Side-chain substitutions in a minibinder against RuvC

The target was the crossover junction endodeoxyribonuclease RuvC from Bacteria candidate phyla.

Target sequence: MVIIGIDPGTTAIGYGVIEKNGAALKPLAYGVIETSGNQAEKLMEVDRRVAELIKKYKPELAAVETLYFSTNKKTAIAVAEARGVITLAVKRAGIRLMEFSPNNVKSVVTGDGQADKQAVEKIVCLTLNIKKFGARDDAADALALAIRGAAERIVVSD

Starting binder sequence: MRFREGEVGDLLAIARRNDAGDRVLVHVRDARTGVLYKASVPYEDVRRAMSDDEEAFEDLVRRVYRELSQ

Backbone model:
């Protein structure tokens, strides 16, 4: 089973693709989507890059963070717009979408809903057997989302 | 210590004290199977494992693995 986590952060959009085989998890890909230009051009690139990841890895489940308000209104709007594009790309591909709060992701992944970024990254790397992470913490957050999605018990009889 | 990590045979482990300080969160990965085991234990029970005591840390890791892998 392949799971993709996508985290539209304030500075970049993190992605993490993992494979679940029984109780074992392994990373397939992770990184950040960087964009330039005006907001419409950025959203077009997000759509293109997410579609490329979907085509390449064929995930069965996508995990995204629950929308929340921040103190910066401009940042919150930009994140919500990117998240809308990601959501549409996922649903258009027929992929099951799940949403998780930041505290829920941290709680399930680390056992501590208030874990700091360093703890999250170290436990993500332990969970996935990543020796040298080398990527931005946006990618670690996206991998944490994918791990959280992999822990979800999927009810096949909706 | 707030945070320990290490290898114990084929086991890779992280032990981390929670923010309140009263529990230790232990993650143990079996390198052979890729399975991750998670436990939360009272800090008072594992104080030495969170110090410079390597044997106590290894014993904690093996105990978590033994209890959860069966």
């Amino acid at each position: 089973m392949v799971i993709i986590g996508i985290d539209p952060g304030t500075t970049a959009i993190g992605y993490g693709v993992i494979e679940k085989n029984g109780a074992a998890l392994k990373p397939l890909a992770y990184g950040v989507i960087e964009t330039s230009g005006n907001q419409a051009e950025k959203l077009m690139e997000v759509d293109r890059r997410v579609a490329e990841l979907i085509k390449k890895y064929k995930p069965e489940l996508a995990a995204v963070e629950t929308l929340y308000f921040s103190t910066n209104k401009k940042t919150a709007i930009a994140v919500a717009e990117a998240r809308g594009v990601i959501t549409l790309a996922v649903k258009r591909a027929g992929i099951r979408l799940m949403e998780f709060s930041p505290n829920n992701v941290k709680s399930v992944v680390t056992g501590d809903g208030q874990a700091d970024k360093q703890a999250v990254e170290k436990i993500v790397c332990l969970t996935l057997n990543i020796k040298k992470f080398g990527a931005r913490d946006d990618a670690a957050d996206a991998l944490a989302l994918a791990i959280r999605g992999a822990a979800e018990r999927i009810v096949v009889s909706d | 210590m707030r945070f320990r990590e290490g290898e114990v045979g084929d086991l890779l482990a992280i032990a981390r004290r929670n923010d309140a300080g009263d529990r230790v969160l232990v993650h143990v990965r079996d390198a052979r199977t890729g399975v991750l085991y998670k436990a939360s234990v009272p800090y008072e029970d594992v104080r030495r494992a969170m110090s410079d005591d390597e044997e106590a840390f290894e014993d904690l890791v093996r105990r978590v693995y033994r209890e959860l892998s069966q």

All structures and outcomes described here were predicted by a structural model, and none was verified by measurement.

Trial 1 made E5F/R29Y in the starting binder, the first parent sequence. E5 had formed a salt bridge with target K122, while R29 had touched target N129 and hydrogen-bonded to the L126 backbone. Against the parent sequence, the variant lost on predicted affinity. It could not be placed reliably on the target, so the cause remained unclear.

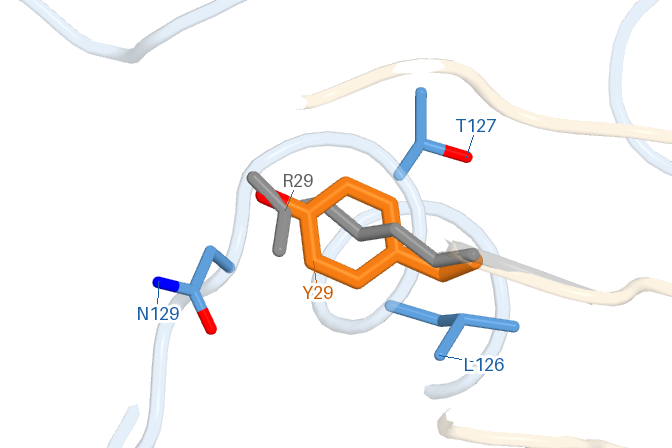
R29Y overlaid on the parent's pose near target L126, T127 and N129, with the old side chain gray, the new one orange and target residues blue. Here and below, any dashes link polar atoms that lie close in one sampled model; only those that persist from model to model count as bonds in the text.

Trial 2 tested F3E/T33W. F3 had rested against target K122, and T33, in a loop, had grazed target A24. This binder was a weaker predicted hit than the parent sequence. Its pose was uncertain, and neither substitution could be singled out.

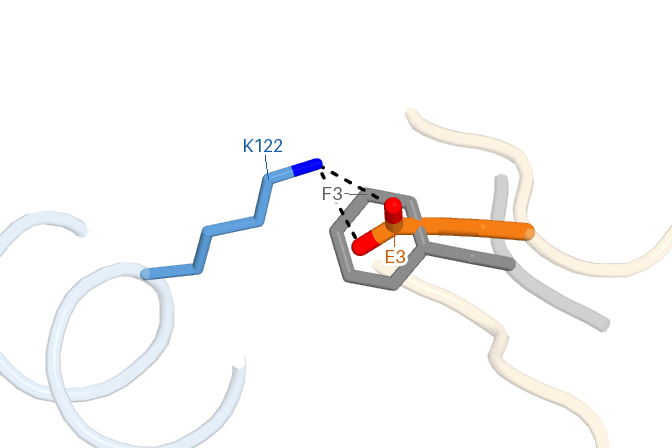
F3E beside target K122.

Trial 3 introduced D19T at a loop position that had only brushed target D112 and Q114. The binder was predicted to outbind the parent sequence by a wide margin and became the new parent. T19 hydrogen-bonded to target D112 through both backbone and side chain, and lay against Q114. A small, neutral hydroxyl side chain probably suited this acidic neighbor better than another carboxylate.

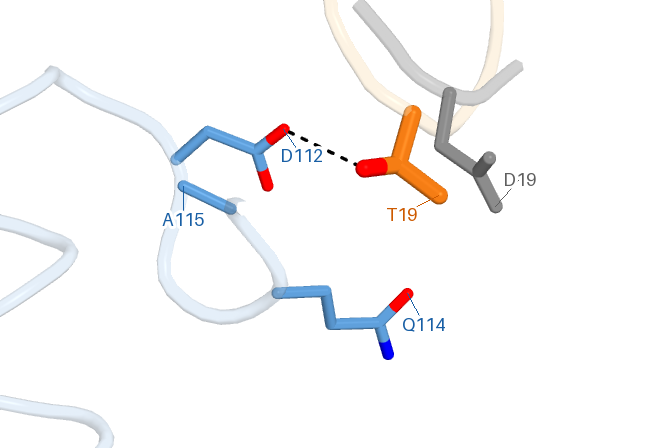
D19T beside target D112, Q114 and A115.

Trial 4 combined H27A/R29Y on the third strand. H27 had hydrogen-bonded to the backbone of target V109 and touched T110 and I123; R29 had met target L126 and N129. The variant lost heavily to the parent sequence on modelled affinity. No dependable pose emerged. Alanine could not supply histidine's bond or bulk, though the tyrosine may also have hurt.

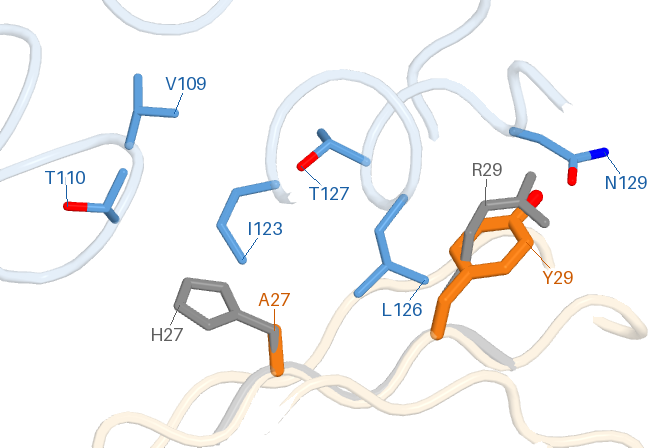
H27A/R29Y overlaid on the parent's pose near target V109, T110, I123, L126 and N129.

Trial 5 made L25Y, where the third-strand leucine had lain against target G111 and D112. The result was a far weaker predicted hit than the parent sequence. Y25 kept only target G111, adding a hydrogen bond to its backbone. The aromatic ring was probably too bulky for this loop, a cost the new bond did not repay.

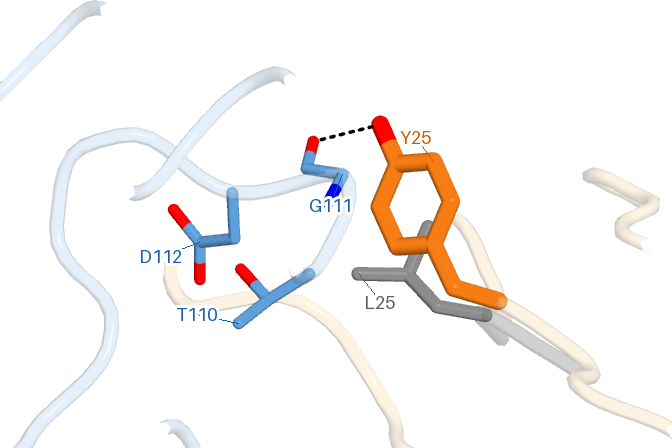
L25Y beside target T110, G111 and D112.

Trial 6 tested H27L/L36I. H27 had engaged target V109, T110 and I123, and fourth-strand L36 had covered target L126 and T127. The binder was computed to underperform the parent sequence badly. L27 reached only target L126 and I36 only T127, while binder L25 slid from target G111 and D112 to T110. Losing histidine's backbone bond may have let the sheet shift.

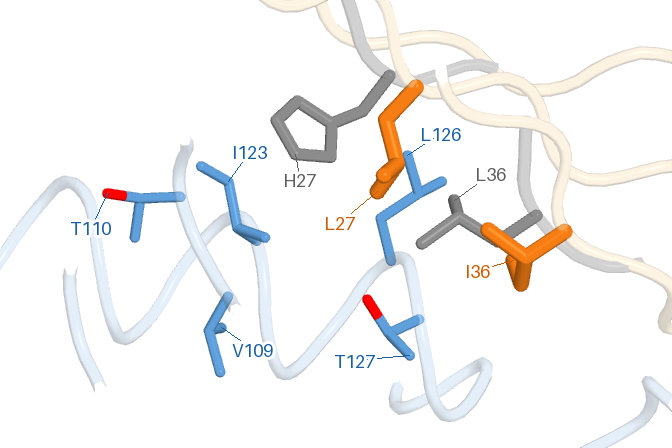
H27L/L36I beside target V109, T110, I123, L126 and T127.

Trial 7 introduced F3W/L12D. F3 had touched target K122, while second-strand L12 had scarcely reached target L126, N129 and K131. The variant roughly tied the parent sequence on predicted affinity and was not kept. W3 stayed on target K122, and D12 formed a salt bridge with target K131. Exposed salt bridges often add little because water competes for the charges, as it may have here.

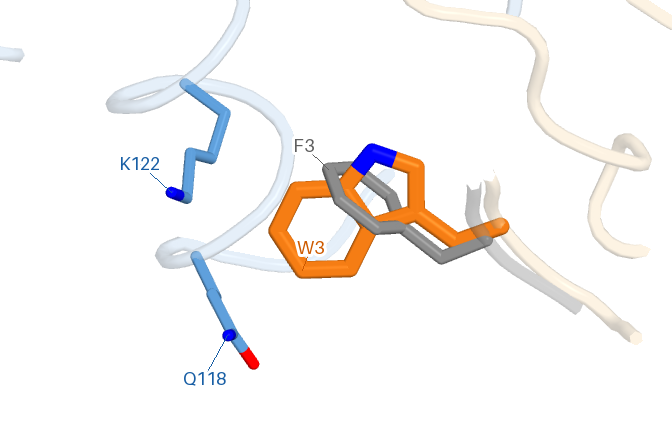
F3W beside target Q118 and K122.

Trial 8 made F3M/L12E, again replacing the ring on target K122 and the leucine near target K131. This binder was a stronger predicted hit than the parent sequence and took its place. M3 touched target A119 as well as K122, and E12 paired with target K131. Flexible methionine may have fitted the helix better, or glutamate's reach may have helped; the effects were not separated.

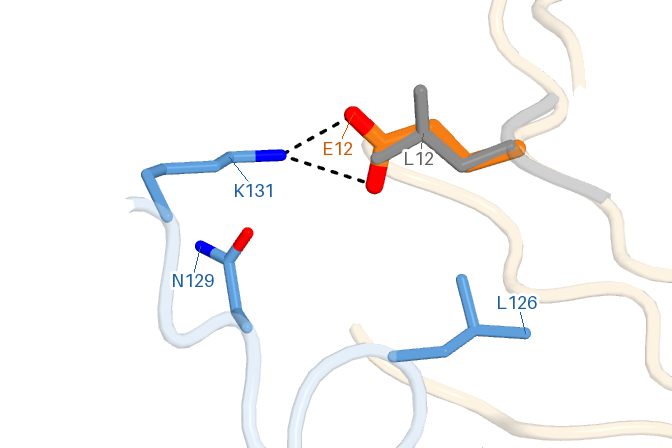
L12E beside target L126, N129 and K131.

Trial 9 tested L25H/H27Q. L25 had contacted target G111 and D112, and H27 target V109, T110 and I123. The binder was predicted to fall far short of the parent sequence. H25 bonded to the target G111 backbone, Q27 retained only target I123, and binder T19 lost a bond to the target Q114 backbone. Both a ring at 25 and the missing histidine at 27 were plausible causes.

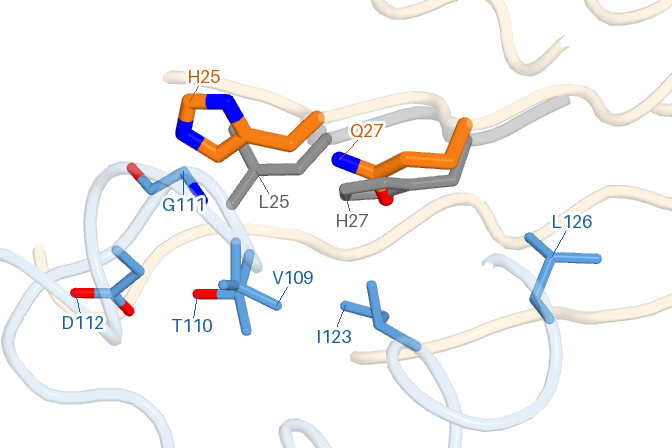
L25H/H27Q beside target V109, T110, G111, D112 and I123.

Trial 10 combined R29Q/V35M. R29 had leaned on target L126 and N129, and fourth-strand V35 on target A23. Against the parent sequence, the variant lost greatly on computed affinity. Yet both new residues kept those partners, and Q29 added a hydrogen bond to the target L126 backbone. The contacts did not explain the loss.

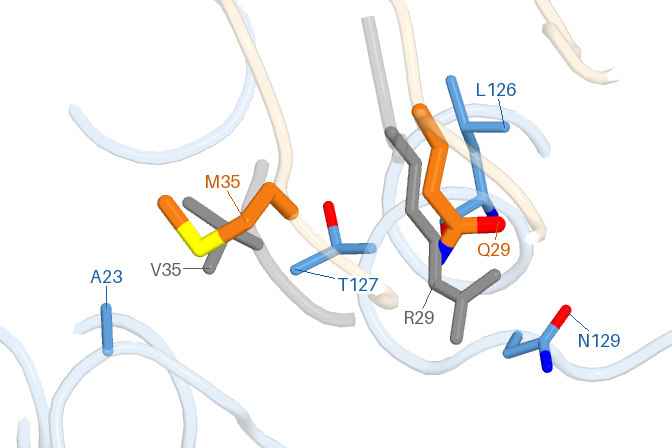
R29Q/V35M beside target A23, L126, T127 and N129.

Trial 11 made I14Q/H27Q. Second-strand I14 had sat against K122, I123 and L126 of a target helix, and H27 had bonded to target V109. The variant was a much weaker predicted hit than the parent sequence. Its placement was unresolved, but polar glutamine likely suited the helix's hydrophobic face poorly, and removing histidine may have compounded that.

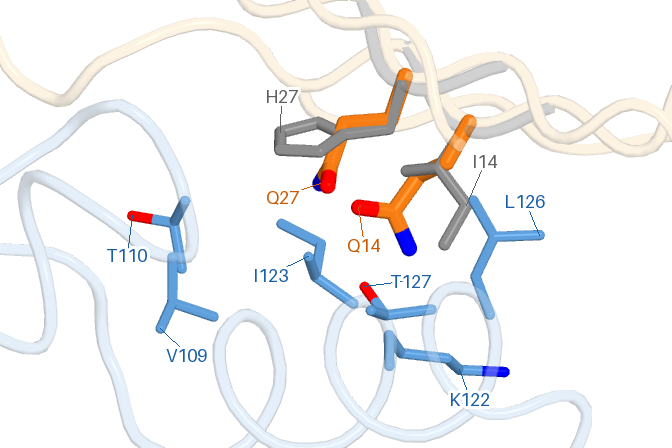
I14Q/H27Q overlaid on the parent's pose near target V109, T110, K122, I123 and L126.

Trial 12 tested T19D/R29Y. T19 had hydrogen-bonded to target D112 and Q114, and R29 had touched target L126 and N129. The binder was expected to underperform the parent sequence severely. Y29 kept arginine's partners, whereas D19 hardly reached target D112. This mirrored trial 3, suggesting that charge repulsion accounted for much of the loss.

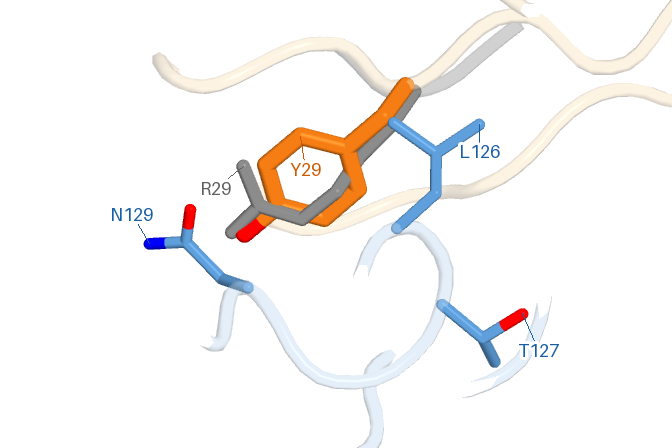
R29Y beside target L126, T127 and N129.

Trial 13 made L36A, shortening a side chain that had spanned target L126 and T127. The variant about tied on modelled affinity, and the parent sequence stayed. A36 still touched target T127, while binder H27 moved its backbone bond from target V109 to T110. Leucine's bulk appeared dispensable here.

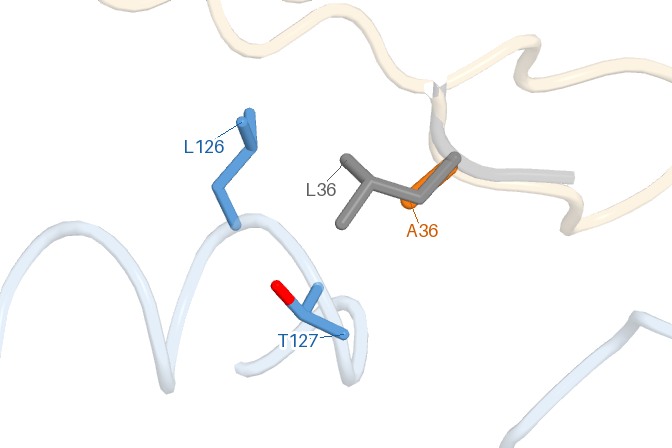
L36A beside target L126 and T127.

Trial 14 introduced E12R/V35L. E12 had paired with target K131, and V35 had touched target A23. The predicted hit was comparable to the parent sequence, which was retained. L35 kept target A23, while R12 lay against target L126 and K131 and hydrogen-bonded to N129. These contacts may have offset having like charges close together.

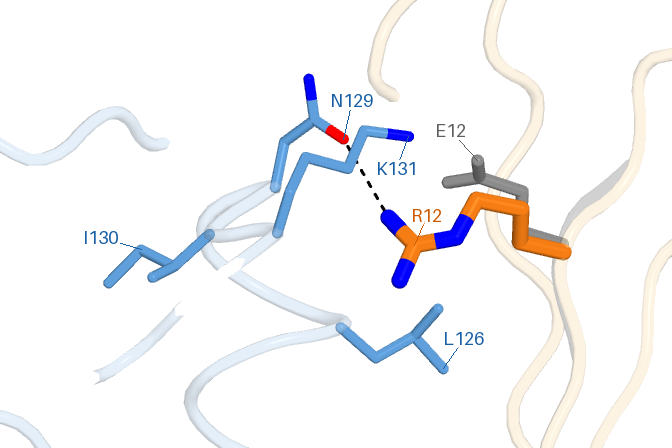
E12R beside target L126, N129, I130 and K131.

Trial 15 tested E5F/V35T. First-strand E5 had made a salt bridge with target K122, and V35 had met target A23. The binder was predicted to underperform the parent sequence. F5 found no lasting partner, and T35 only skimmed target A23. Either loss could have mattered, so the salt bridge was not shown to be necessary.

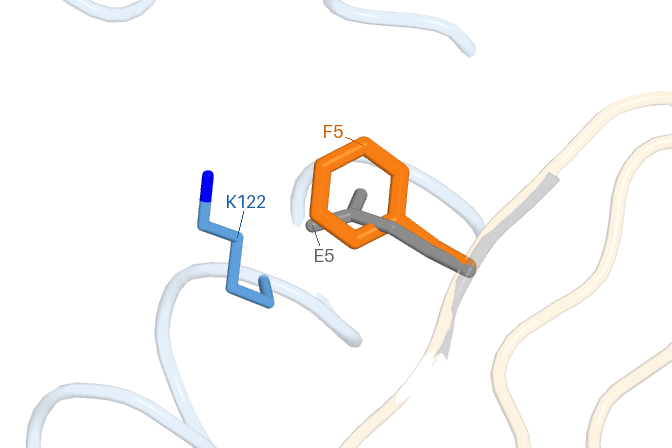
E5F beside target K122.

Trial 16 made T19I, replacing the threonine bonded to target D112 and Q114. Against the parent sequence, the variant lost on predicted affinity. I19 touched both residues but kept only the hydrogen bond from its own backbone to target D112. Since isoleucine is also beta-branched, the missing hydroxyl was the likely cause.

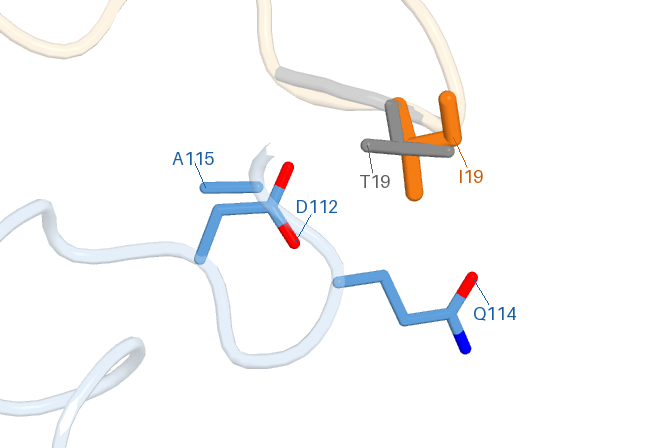
T19I beside target D112, Q114 and A115.

Trial 17 combined R16A/K38S. Second-strand R16 had formed a salt bridge with target D112 and touched A119, and fourth-strand K38 had bonded to the target V108 backbone. This was a weaker computed hit than the parent sequence. Neither new residue held a contact, probably because both were too short, though their shares of the loss were unknown.

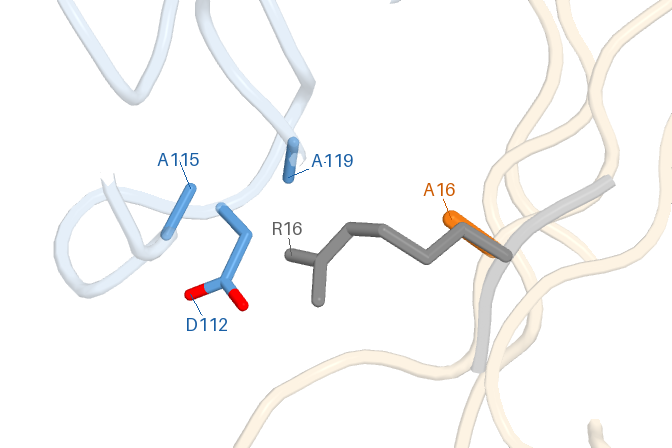
R16A beside target D112, A115 and A119.

Trial 18 tested T19N, again at the threonine facing target D112 and Q114. The binder was modelled to underperform the parent sequence. N19 kept its backbone bond to target D112 and touched Q114, but the other hydrogen bonds disappeared. Polarity alone seemed insufficient without threonine's geometry.

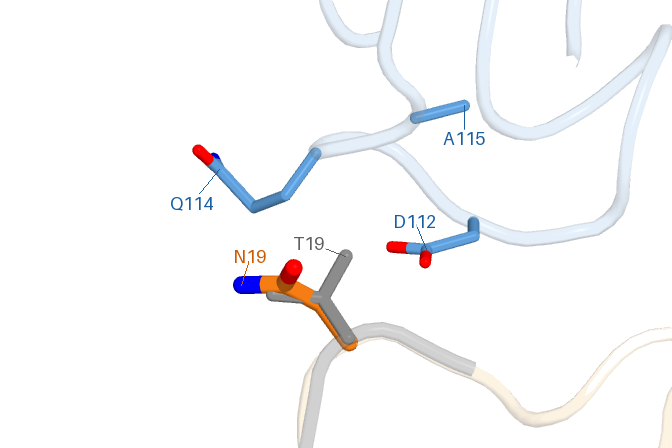
T19N beside target D112, Q114 and A115.

Trial 19 made E5W/L25I. E5 had paired with target K122, and L25 had rested on target G111 and D112. The variant won on predicted affinity and became the parent sequence. W5 had no persistent contact and I25 touched only target G111, while binder E12 gained target L126 and binder N18 gained target D112. The interface may have settled more favorably, but the contacts did not reveal which substitution helped.

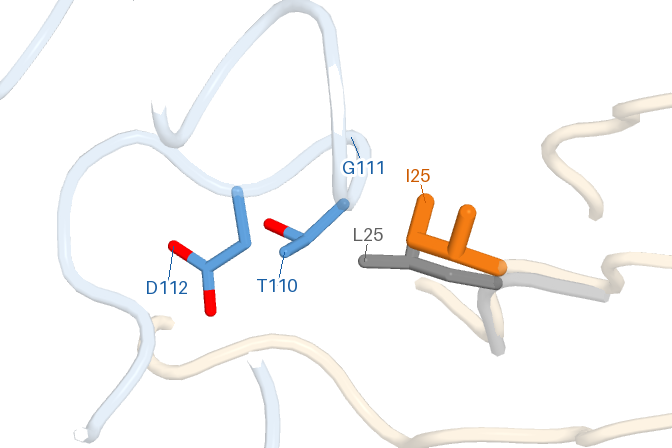
L25I beside target T110, G111 and D112.

The best design overall carried F3M/E5W/L12E/D19T/L25I. It had a confidently modelled interface and was predicted to bind far better than the starting binder.

Final binder sequence: MRMRWGEVGDLEAIARRNTAGDRVIVHVRDARTGVLYKASVPYEDVRRAMSDDEEAFEDLVRRVYRELSQ

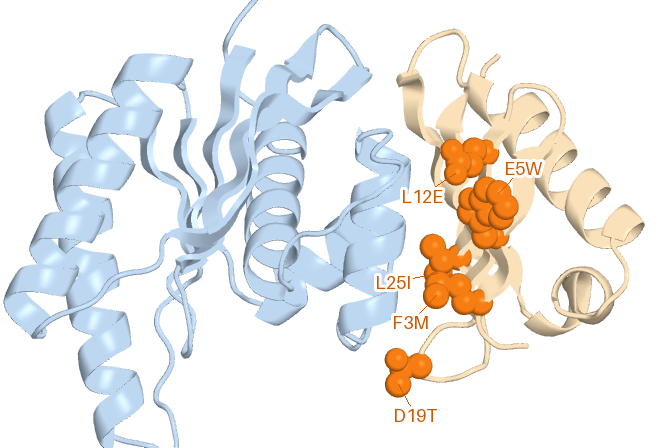
The final complex, with the target pale blue, the binder pale orange and side chains that differ from the start as orange spheres.

The predictions favored a binder sheet with hydrophobic I14 against the target helix at K122, I123 and L126, and H27 bonding to the target backbone near V109. At the target's D112 loop they favored threonine at binder position 19, the clearest single gain, alongside positively charged R16 and an aliphatic residue at 25. Binder M3, E12, R29, V35 and K38 supplied the surrounding contacts, although they were tested only in paired substitutions, as was W5. Binder positions 12 and 36 appeared tolerant.

The predictions disfavored aspartate at binder position 19 most strongly, with isoleucine and asparagine also trailing threonine. They likewise disfavored aromatic rings at 25 and every variant that replaced I14, H27 or R29, each of which also carried a second substitution.